Side-chain replacements in an antibody Fv directed at a Marinagarivorans OmpA-OmpF porin

The surface covered by the antibody had two parts: a largely hydrophobic patch formed by helices and a strand, and an adjoining polar stretch of loops containing glycines and charged residues. It belonged to an OOP-family OmpA-OmpF porin from Marinagarivorans, of which the sequence may represent one domain. All structures, and every gain, loss or lack of change described here, were computed rather than measured.

Target sequence: MNYVSINGERYEKRLLDLATTYTTGRGEGELSKKEVLSLITCAKDGMSVTEPELKTLYFIRQNFNFSRAAIELFDAQMLTL

Starting Fv: VH: EVQLVESGGGLVQPKGSLKLSCAASGFYMGFIVMNWVRQAPGKGLEWVARINGEFMNYVTYYADSVKDRFTISRDDSQSMLYLQMNNLKTEDTAMYYCVRNGFRYWGQGTSVTVSS VL: DIQMTQSPASLSASVGETVTITCRASGNIDGYLAWFQQKQGKSPQLLVYNANTLADGVPSRFSGSGSGTQYSLKINSLQPEDFGSYYCQHSYSLPLTFGGGTKLEIK

The predicted pose of the binder on its target:
């Protein structure tokens, strides 16, 4: 299954799975700068970011914890997509 | 804004049961690790239980002091976290806090008193 | 299980002083250490995580340090609002454990 439905909206499962995996370990449960790069790389998949992937990245930005450096990188990367 | 609101505390006799609830708002809870932490009157903090999110199969973990007596659970469609407490002991008397992963967001707590 | 030994248990200090609170872990926690402040009758609030990273909104007079098994929280130039209880916590492995706490009182 490629998508997850949340409140009637569809999101990319693999991106949510990565974000969940990155934040379910030891420590503070936040996405690091390196993990943000991994998420963005996964979304690109060697091609342009699709609308569902972009929507999912915004969902992750709003609902998961990020380090300050990771937020800065994430927001900068989103401008190029 | 992220909010966590606990409820269901009260007075209960030893060997009794109580179910605590935590209503979460301001985020989608389904992928987020959630915890219960307690604090006995005049004492320090003690981690009680943890439950993983959906993609980590909702695996649960417990402190030894509560293992086999307490059950953490969640209903992500209702944004609710629960703690079922059975066979209560006087040493379970505490303020119980609902805590989101990262430990940045804590509820106000709900008070449980176990006394004859 | 990793136990956290926090010292001192209580501390009296004046506004403007600098204080240091320490935590020792019974095993390596590799910097997965947080510090919390709790004011009387309130929920704990995160101050520092990952040993030395300030949480958002925490004044720069707070700082954390340490590695391995030895960690410290330093509070420079104490303010009236800094009095209360402080706890360390590791998140290296389960069970998560807290230090016994430090009550910081006005002298």
């Amino acid at each position: 299954m490629n998508y997850v439905s949340i409140n009637g909206e569809r999101y990319e499962k693999r991106l949510l799975d990565l974000a969940t995996t990155y934040t379910t370990g030891r420590g503070e449960g936040e996405l690091s700068k390196k993990e943000v790069l991994s998420l963005i790389t996964c979304a690109k998949d060697g091609m342009s970011v699709t609308e569902p992937e972009l929507k999912t990245l915004y969902f992750i930005r709003q609902n998961f914890n990020f380090s300050r450096a990771a937020i800065e990188l994430f927001d900068a990367q989103m401008l190029t997509l | 804004e992220v909010q966590l609101v606990e409820s269901g505390g009260g007075l209960v006799q030893p060997k009794g049961s109580l179910k605590l609830s935590c209503a979460a708002s301001g985020f989608y809870m389904g992928f987020i690790v959630m915890n219960w932490v307690r604090q006995a009157p005049g004492k320090g903090l003690e981690w009680v239980a943890r439950i993983n999110g959906e993609f980590m199969n909702y695996v649960t973990y417990y402190a030894d002091s509560v293992k086999d007596r307490f059950t953490i659970s969640r209903d992500d469609s209702q944004s609710m976290l629960y703690l079922q407490m059975n066979n209560l002991k006087t040493e379970d008397t505490a303020m119980y806090y609902c805590v989101r992963n990262g430990f940045r967001y804590w509820g106000q707590g709900t008070s449980v008193t176990v006394s004859s | 299980d990793i136990q956290m030994t926090q010292s001192p248990a209580s501390l009296s200090a004046s506004v403007g002083e600098t204080v240091t609170i320490t935590c020792r872990a019974s095993g390596n926690i590799d910097g997965y250490l947080a510090w919390f402040q709790q004011k009387q009758g309130k929920s704990p609030q995160l101050l520092v995580y990952n040993a030395n990273t300030l949480a958002d909104g925490v004044p720069s007079r707070f700082s954390g340090s340490g590695s391995g098994t030895q960690y410290s929280l330093k509070i420079n130039s104490l303010q009236p609002e800094d009095f209360g209880s402080y706890y360390c916590q590791h998140s290296y492995s389960l069970p998560l454990t807290f230090g016994g706490g430090t009550k910081l009182e006005i002298k």

Numbering runs sequentially along each chain. Antibody residues are marked heavy-chain or light-chain, and unmarked residues belong to the target. In the starting model, the heavy-chain CDR-H1 and CDR-H2 loops covered the hydrophobic patch, while CDR-H3 and the light chain met the polar loops. Each variant was made from the best design so far and compared with it.

The first variant was heavy-chain R100K+G102N, in CDR-H3. The arginine had hydrogen-bonded to N65 and the backbone of N63, and the glycine had formed a backbone-to-backbone hydrogen bond with E28. The pair ranked far worse and gave no dependable model of the complex. Lysine offers fewer hydrogen-bonding directions than arginine, and asparagine needs more room than glycine, so either could have been responsible.

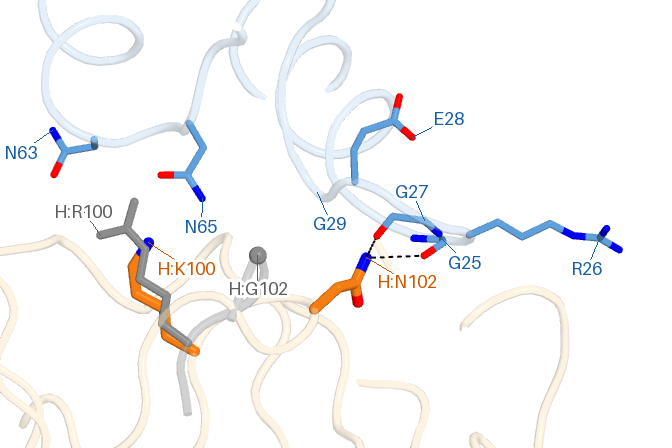
Heavy-chain R100K+G102N near target G27, E28, N63 and N65, with old side chains in gray, new ones in orange and target residues in blue. These views use one predicted model apiece and draw its polar contacts as dashes; the text goes by what most predictions agree on, which may be fewer bonds.

Heavy-chain Y28K+F31M replaced two CDR-H1 aromatics. Both had rested against I6 and F59; the phenylalanine also reached L16 and F64, and the tyrosine's backbone bonded to N63. This was a far poorer predicted binder, with no reliable placement. Flexible chains, one of them charged, probably covered the hydrophobic patch less well than two rings.

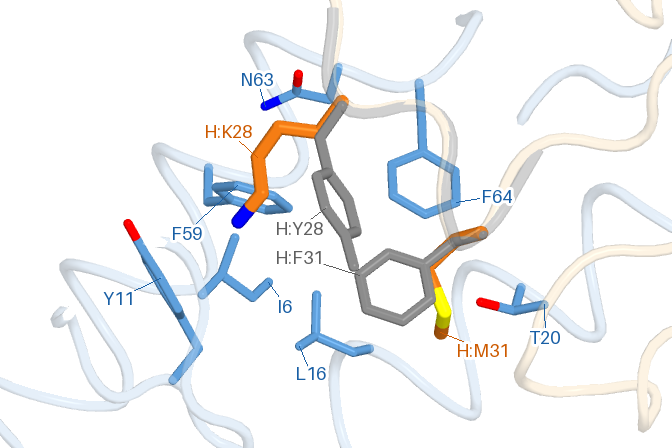
Heavy-chain Y28K+F31M, laid onto the earlier design's pose, near target I6, L16, F59 and F64.

Heavy-chain Y28M changed only the tyrosine lying against I6 and F59. It was expected to hurt greatly, and the antibody's position became uncertain. Hydrophobic character alone was apparently insufficient here.

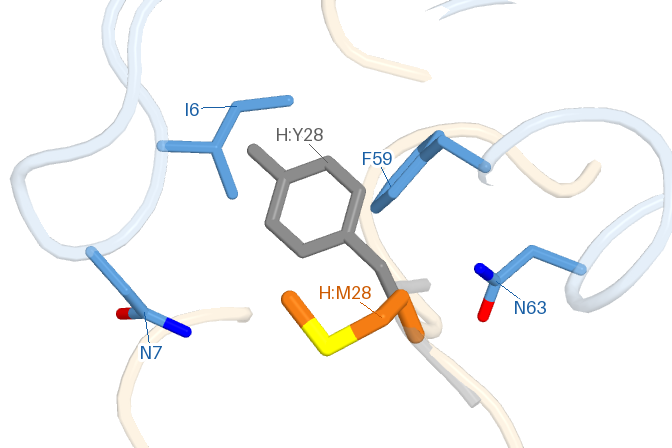
Heavy-chain Y28M beside target I6, F59 and N63.

Heavy-chain F31Y added a hydroxyl to the ring surrounded by I6, L16, F59 and F64. The variant ranked far worse, without a trustworthy binding arrangement. A hydroxyl among nonpolar side chains may have lacked both space and a hydrogen-bonding partner.

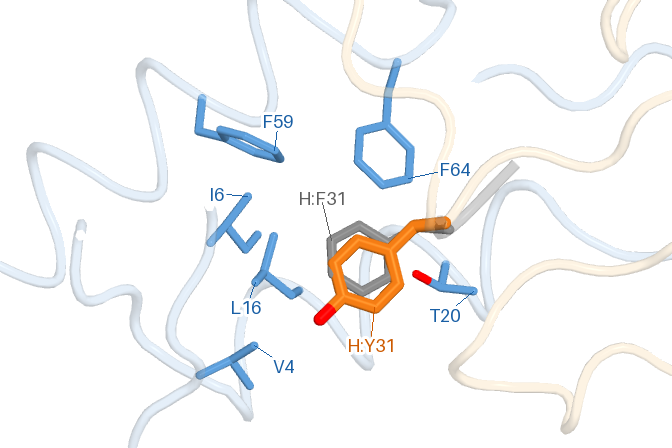
Heavy-chain F31Y among target I6, L16, F59 and F64.

In CDR-L1, light-chain Y32F removed the hydroxyl from a ring that lay over R26 and G27. The result was a much poorer predicted binder that could not be docked with confidence. The contacts did not explain this, since no hydrogen bond to the target had been assigned to the hydroxyl.

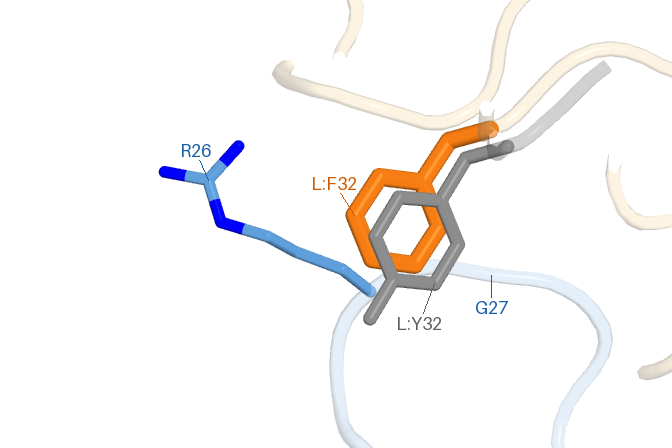
Light-chain Y32F beside target R26 and G27.

Heavy-chain F55E + light-chain Y92P altered both parts of the interface. The CDR-H2 phenylalanine had touched V4, K13, L16, D17 and T20, while the CDR-L3 tyrosine had leaned on R26 and bonded to it through its own backbone. Together the replacements were expected to hurt severely, and no credible complex emerged. Glutamate would have brought negative charge near L16 and D17, and proline restricts the backbone, but their effects could not be separated.

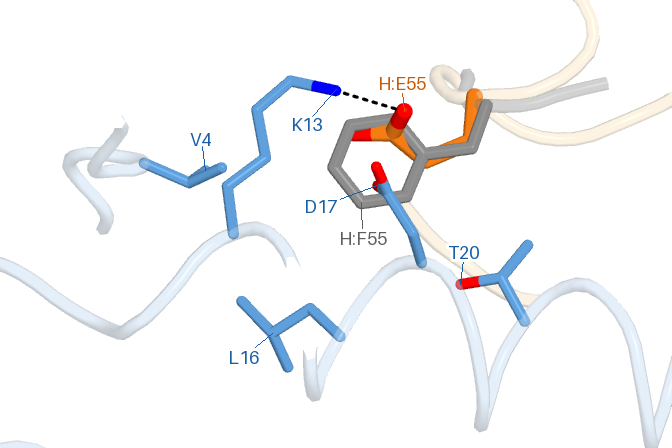
Heavy-chain F55E near target V4, K13, L16, D17 and T20.

Heavy-chain F27Q+F55L replaced a CDR-H1 phenylalanine that only grazed N63, along with the CDR-H2 ring that stretched from V4 to T20. This variant ranked better and became the best design so far. The glutamine lay against N63 and hydrogen-bonded to the backbone of Q62, while the leucine retained L16, D17 and T20. Elsewhere, heavy-chain F31 gained contact with V4, and light-chain S91 bonded to E28. Glutamine plausibly suited the polar rim while leucine preserved hydrophobic cover, although neither was tested alone.

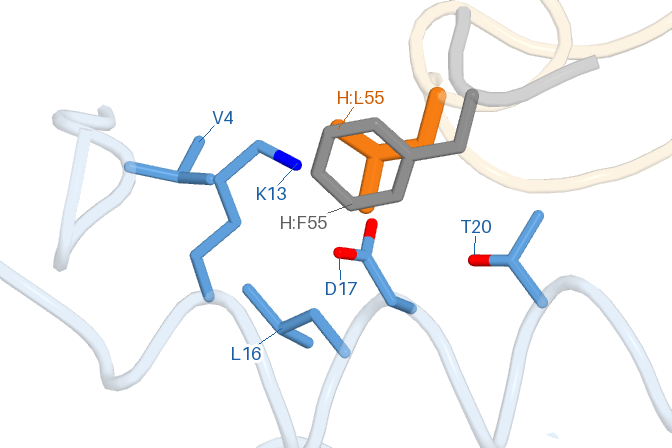
Heavy-chain F55L near target V4, K13, L16, D17 and T20.

On this new background, heavy-chain Y28F kept the ring that met I6 and F59 but removed its hydroxyl. It ranked far worse, leaving the binding mode unresolved. With the methionine result, this suggested a need for tyrosine itself. The contacts did not show why, because the bond to N63 came from the backbone.

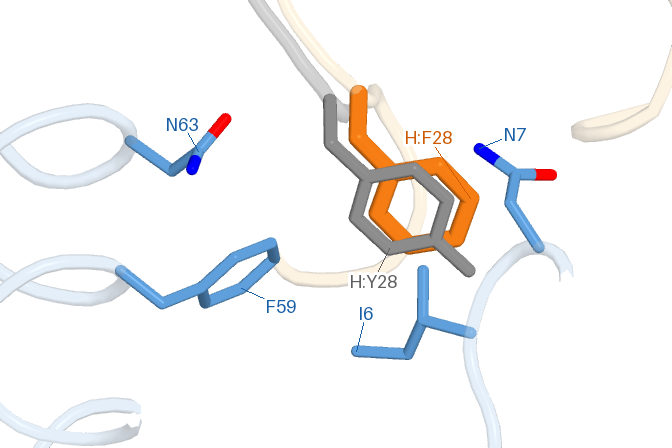
Heavy-chain Y28F near target I6, N7, F59 and N63.

Heavy-chain N101A shortened a CDR-H3 asparagine that hydrogen-bonded to the backbone of T23. It was a far poorer predicted binder, and its orientation on the target was unreliable. Alanine has no polar side-chain group, so the loop probably lost an anchor.

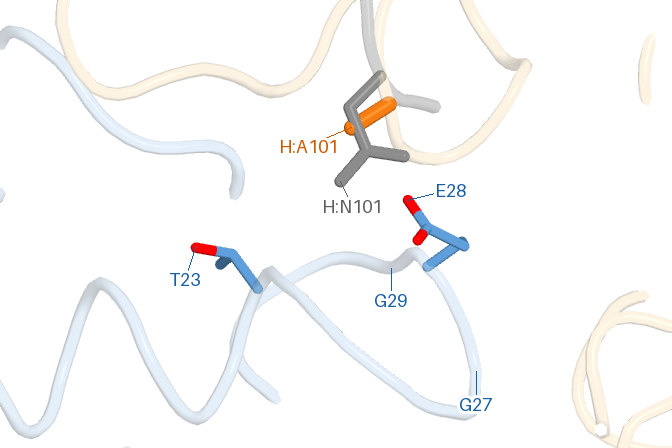
Heavy-chain N101A near target T23, G27, E28 and G29.

Heavy-chain G102R+F103W enlarged the glycine whose backbone bonded to E28 and a neighbouring phenylalanine that brushed the same residue. The combination was expected to hurt badly and yielded no convincing complex. Crowding against the target loop was a plausible cause. Both variants that replaced this glycine had fared poorly, though each carried a second change.

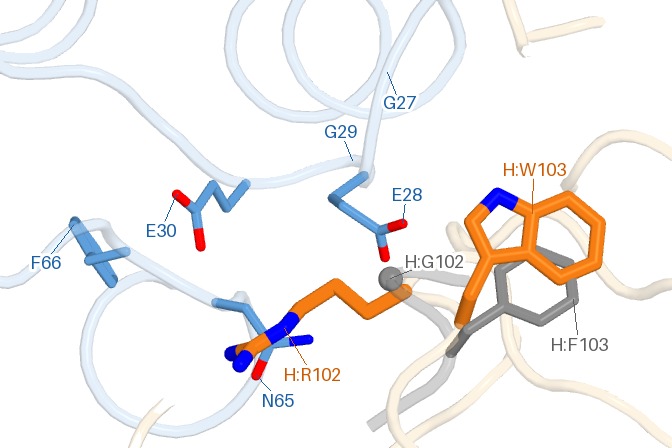
Heavy-chain G102R+F103W near target G27, E28, E30 and N65.

Heavy-chain R100F put an aromatic ring in place of the arginine bonded to the backbone of N63. The design ranked far worse and could not be positioned reliably. Phenylalanine cannot donate that hydrogen bond, which may have mattered at this polar site.

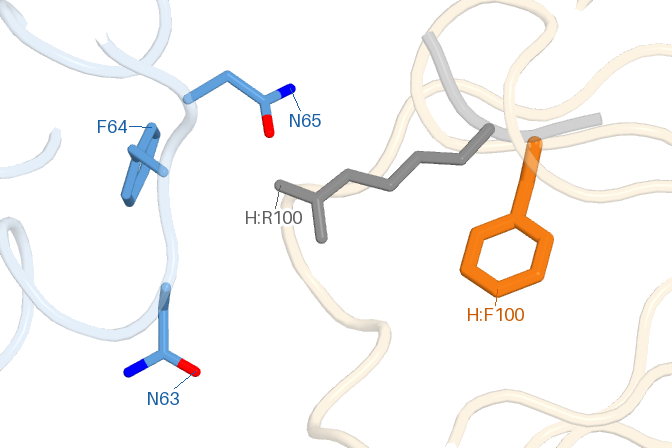
Heavy-chain R100F beside target N63, F64 and N65.

The next variant was heavy-chain N52T + light-chain S91G. The CDR-H2 asparagine had only skimmed T24, whereas the CDR-L3 serine touched G27, paired with its backbone and hydrogen-bonded to E28. It was a much poorer predicted binder, with no well-defined placement. Glycine may have loosened the loop and given up a useful polar contact, but the threonine could also have contributed.

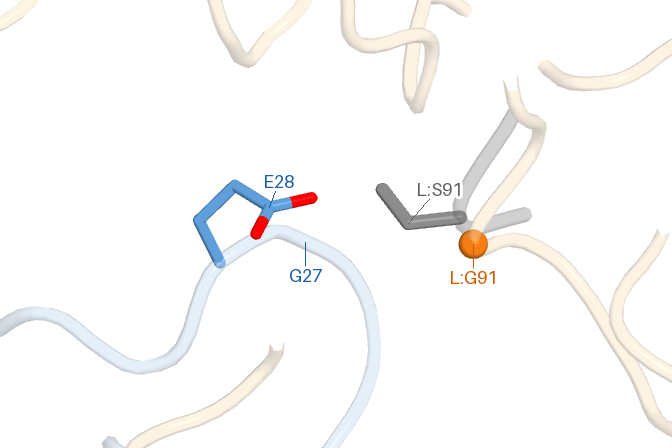
Light-chain S91G beside target G27 and E28.

Light-chain A34H+S91R replaced a CDR-L1 alanine in faint contact with E28 and the serine that held G27 and E28. The pair ranked worse. Histidine touched G27 and arginine bonded to its backbone, but the serine's backbone pairing and bond to E28 were gone. No salt bridge to E28 formed, suggesting that the added positive charge was poorly placed.

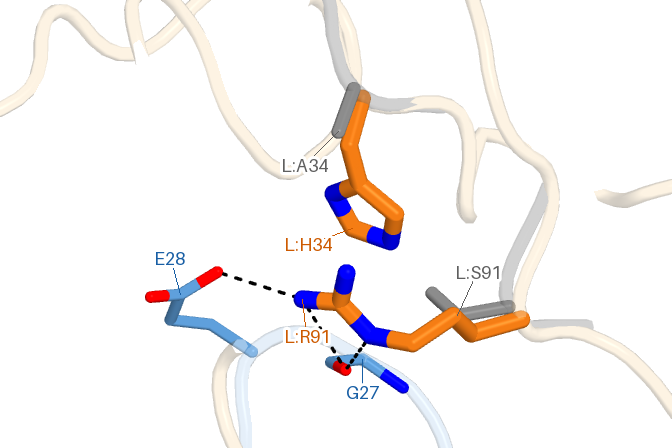
Light-chain A34H+S91R near target G27 and E28.

Heavy-chain L55T introduced a smaller, more polar residue where leucine covered L16, D17 and T20. This was expected to hurt. Threonine still touched D17 and T20 and gained a hydrogen bond to D17, but it no longer reached L16, and heavy-chain F31 lost V4. The new bond apparently did not repay the lost hydrophobic contact.

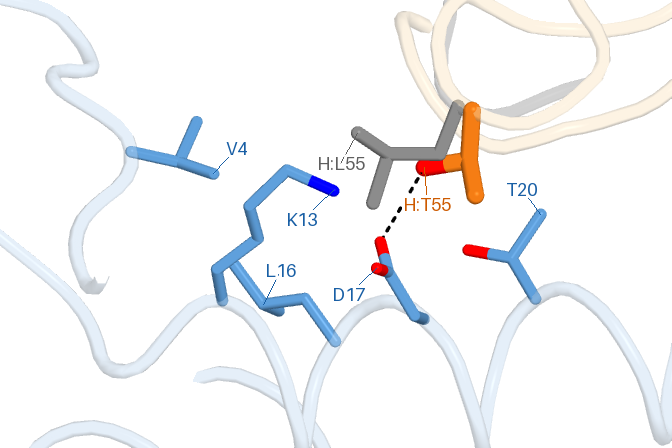
Heavy-chain L55T near target L16, D17 and T20.

Heavy-chain E54M + light-chain S91Q changed a CDR-H2 glutamate with no persistent target contact and the serine bonded to G27 and E28. The variant was a better predicted binder and was carried forward. Methionine only grazed V4, while glutamine kept the serine's interactions and also lay against E28. Heavy-chain N101 now touched and bonded to N65 instead of bonding to T23, the backbone bond to E28 passed from heavy-chain G102 to heavy-chain F103, and heavy-chain R50 lost its bond to the T24 backbone. A closer fit to the polar loop may have helped, as may the removal of a charge near V4; neither replacement could be credited alone.

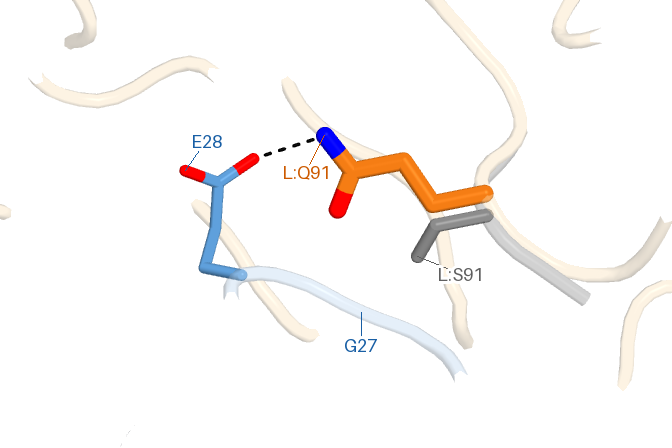
Light-chain S91Q beside target G27 and E28.

Heavy-chain M56Y + light-chain Y92Q replaced the CDR-H2 methionine lying on T20 and T24 and the tyrosine against R26. It ranked far worse. The new tyrosine kept both threonine contacts, and the glutamine touched and hydrogen-bonded to R26. However, heavy-chain F31 lost V4, heavy-chain L55 lost L16, and heavy-chain N101 lost its bond to N65. The bulkier ring may have displaced its neighbours, although the glutamine could not be excluded as a cause.

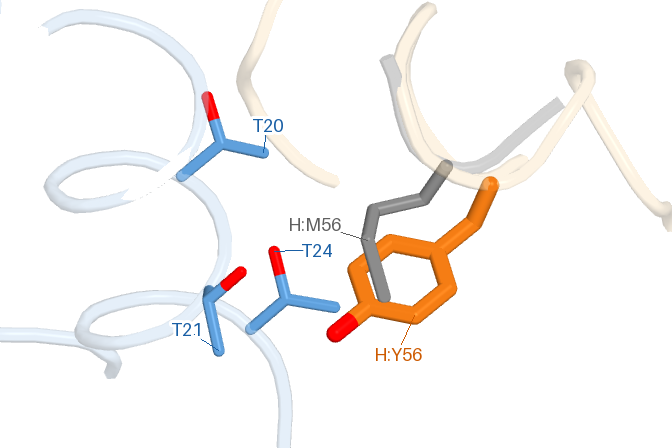
Heavy-chain M56Y beside target T20, T21 and T24.

Light-chain Y92D replaced only the tyrosine that leaned on R26 and bonded to it through the backbone. It was expected to help and became the best design so far. Aspartate formed a salt bridge with R26 in place of the earlier contacts, so charge complementarity probably served this site better than an aromatic ring.

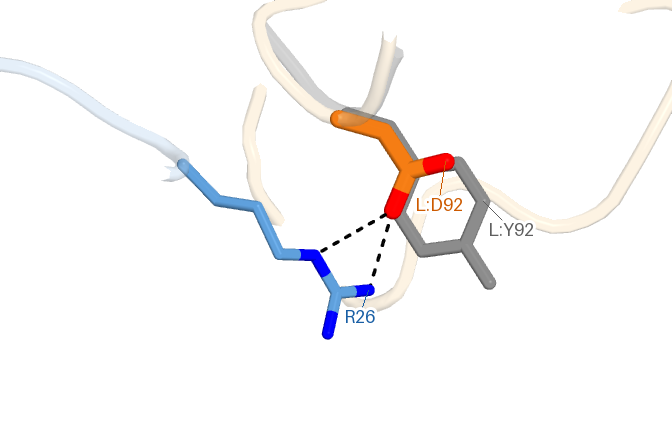
Light-chain Y92D beside target R26.

The best design overall carried heavy-chain F27Q+E54M+F55L and light-chain S91Q+Y92D. It ranked far better than the starting Fv, and its interface was predicted with confidence.

Final Fv: VH: EVQLVESGGGLVQPKGSLKLSCAASGQYMGFIVMNWVRQAPGKGLEWVARINGMLMNYVTYYADSVKDRFTISRDDSQSMLYLQMNNLKTEDTAMYYCVRNGFRYWGQGTSVTVSS VL: DIQMTQSPASLSASVGETVTITCRASGNIDGYLAWFQQKQGKSPQLLVYNANTLADGVPSRFSGSGSGTQYSLKINSLQPEDFGSYYCQHQDSLPLTFGGGTKLEIK

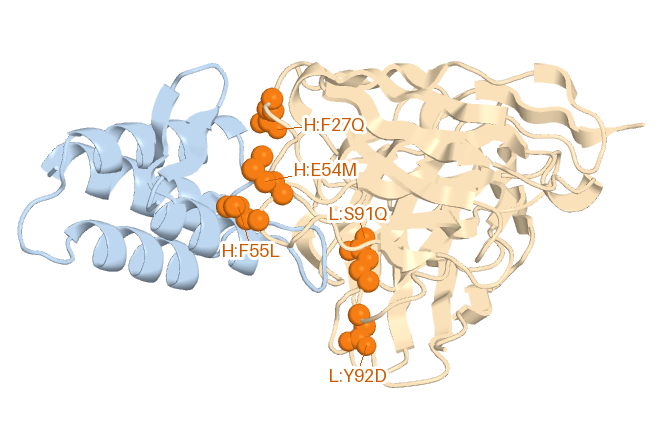
The whole final complex, with the target in pale blue, the antibody in pale orange and side chains that differ from the start as orange spheres.

On the hydrophobic patch, the predictions favored heavy-chain Y28 against I6 and F59, and heavy-chain F31 among V4, I6, L16, F59 and F64. Even exchanging tyrosine and phenylalanine at either position was strongly disfavored. Heavy-chain position 55 appeared to need a hydrophobic side chain long enough to reach L16, with heavy-chain M56 beside it on T20 and T24. Heavy-chain Q27 bonded to the Q62 backbone at the rim, though it and heavy-chain M54 were supported only in combinations.

Along the polar loops, the predictions favored light-chain Y32 over R26 and G27, a neutral hydrogen-bonding residue such as light-chain Q91 against G27 and E28, and an acid at light-chain position 92. In the final model, R26 formed salt bridges with both light-chain D30 and light-chain D92, while E30 met heavy-chain R104 and light-chain Y49. The predictions also favored retaining heavy-chain R100 and N101 and, less certainly, heavy-chain G102. They argued against adding polar groups over the hydrophobic patch, removing hydrogen-bonding side chains from CDR-H3, and crowding the target loop around G27 and E28.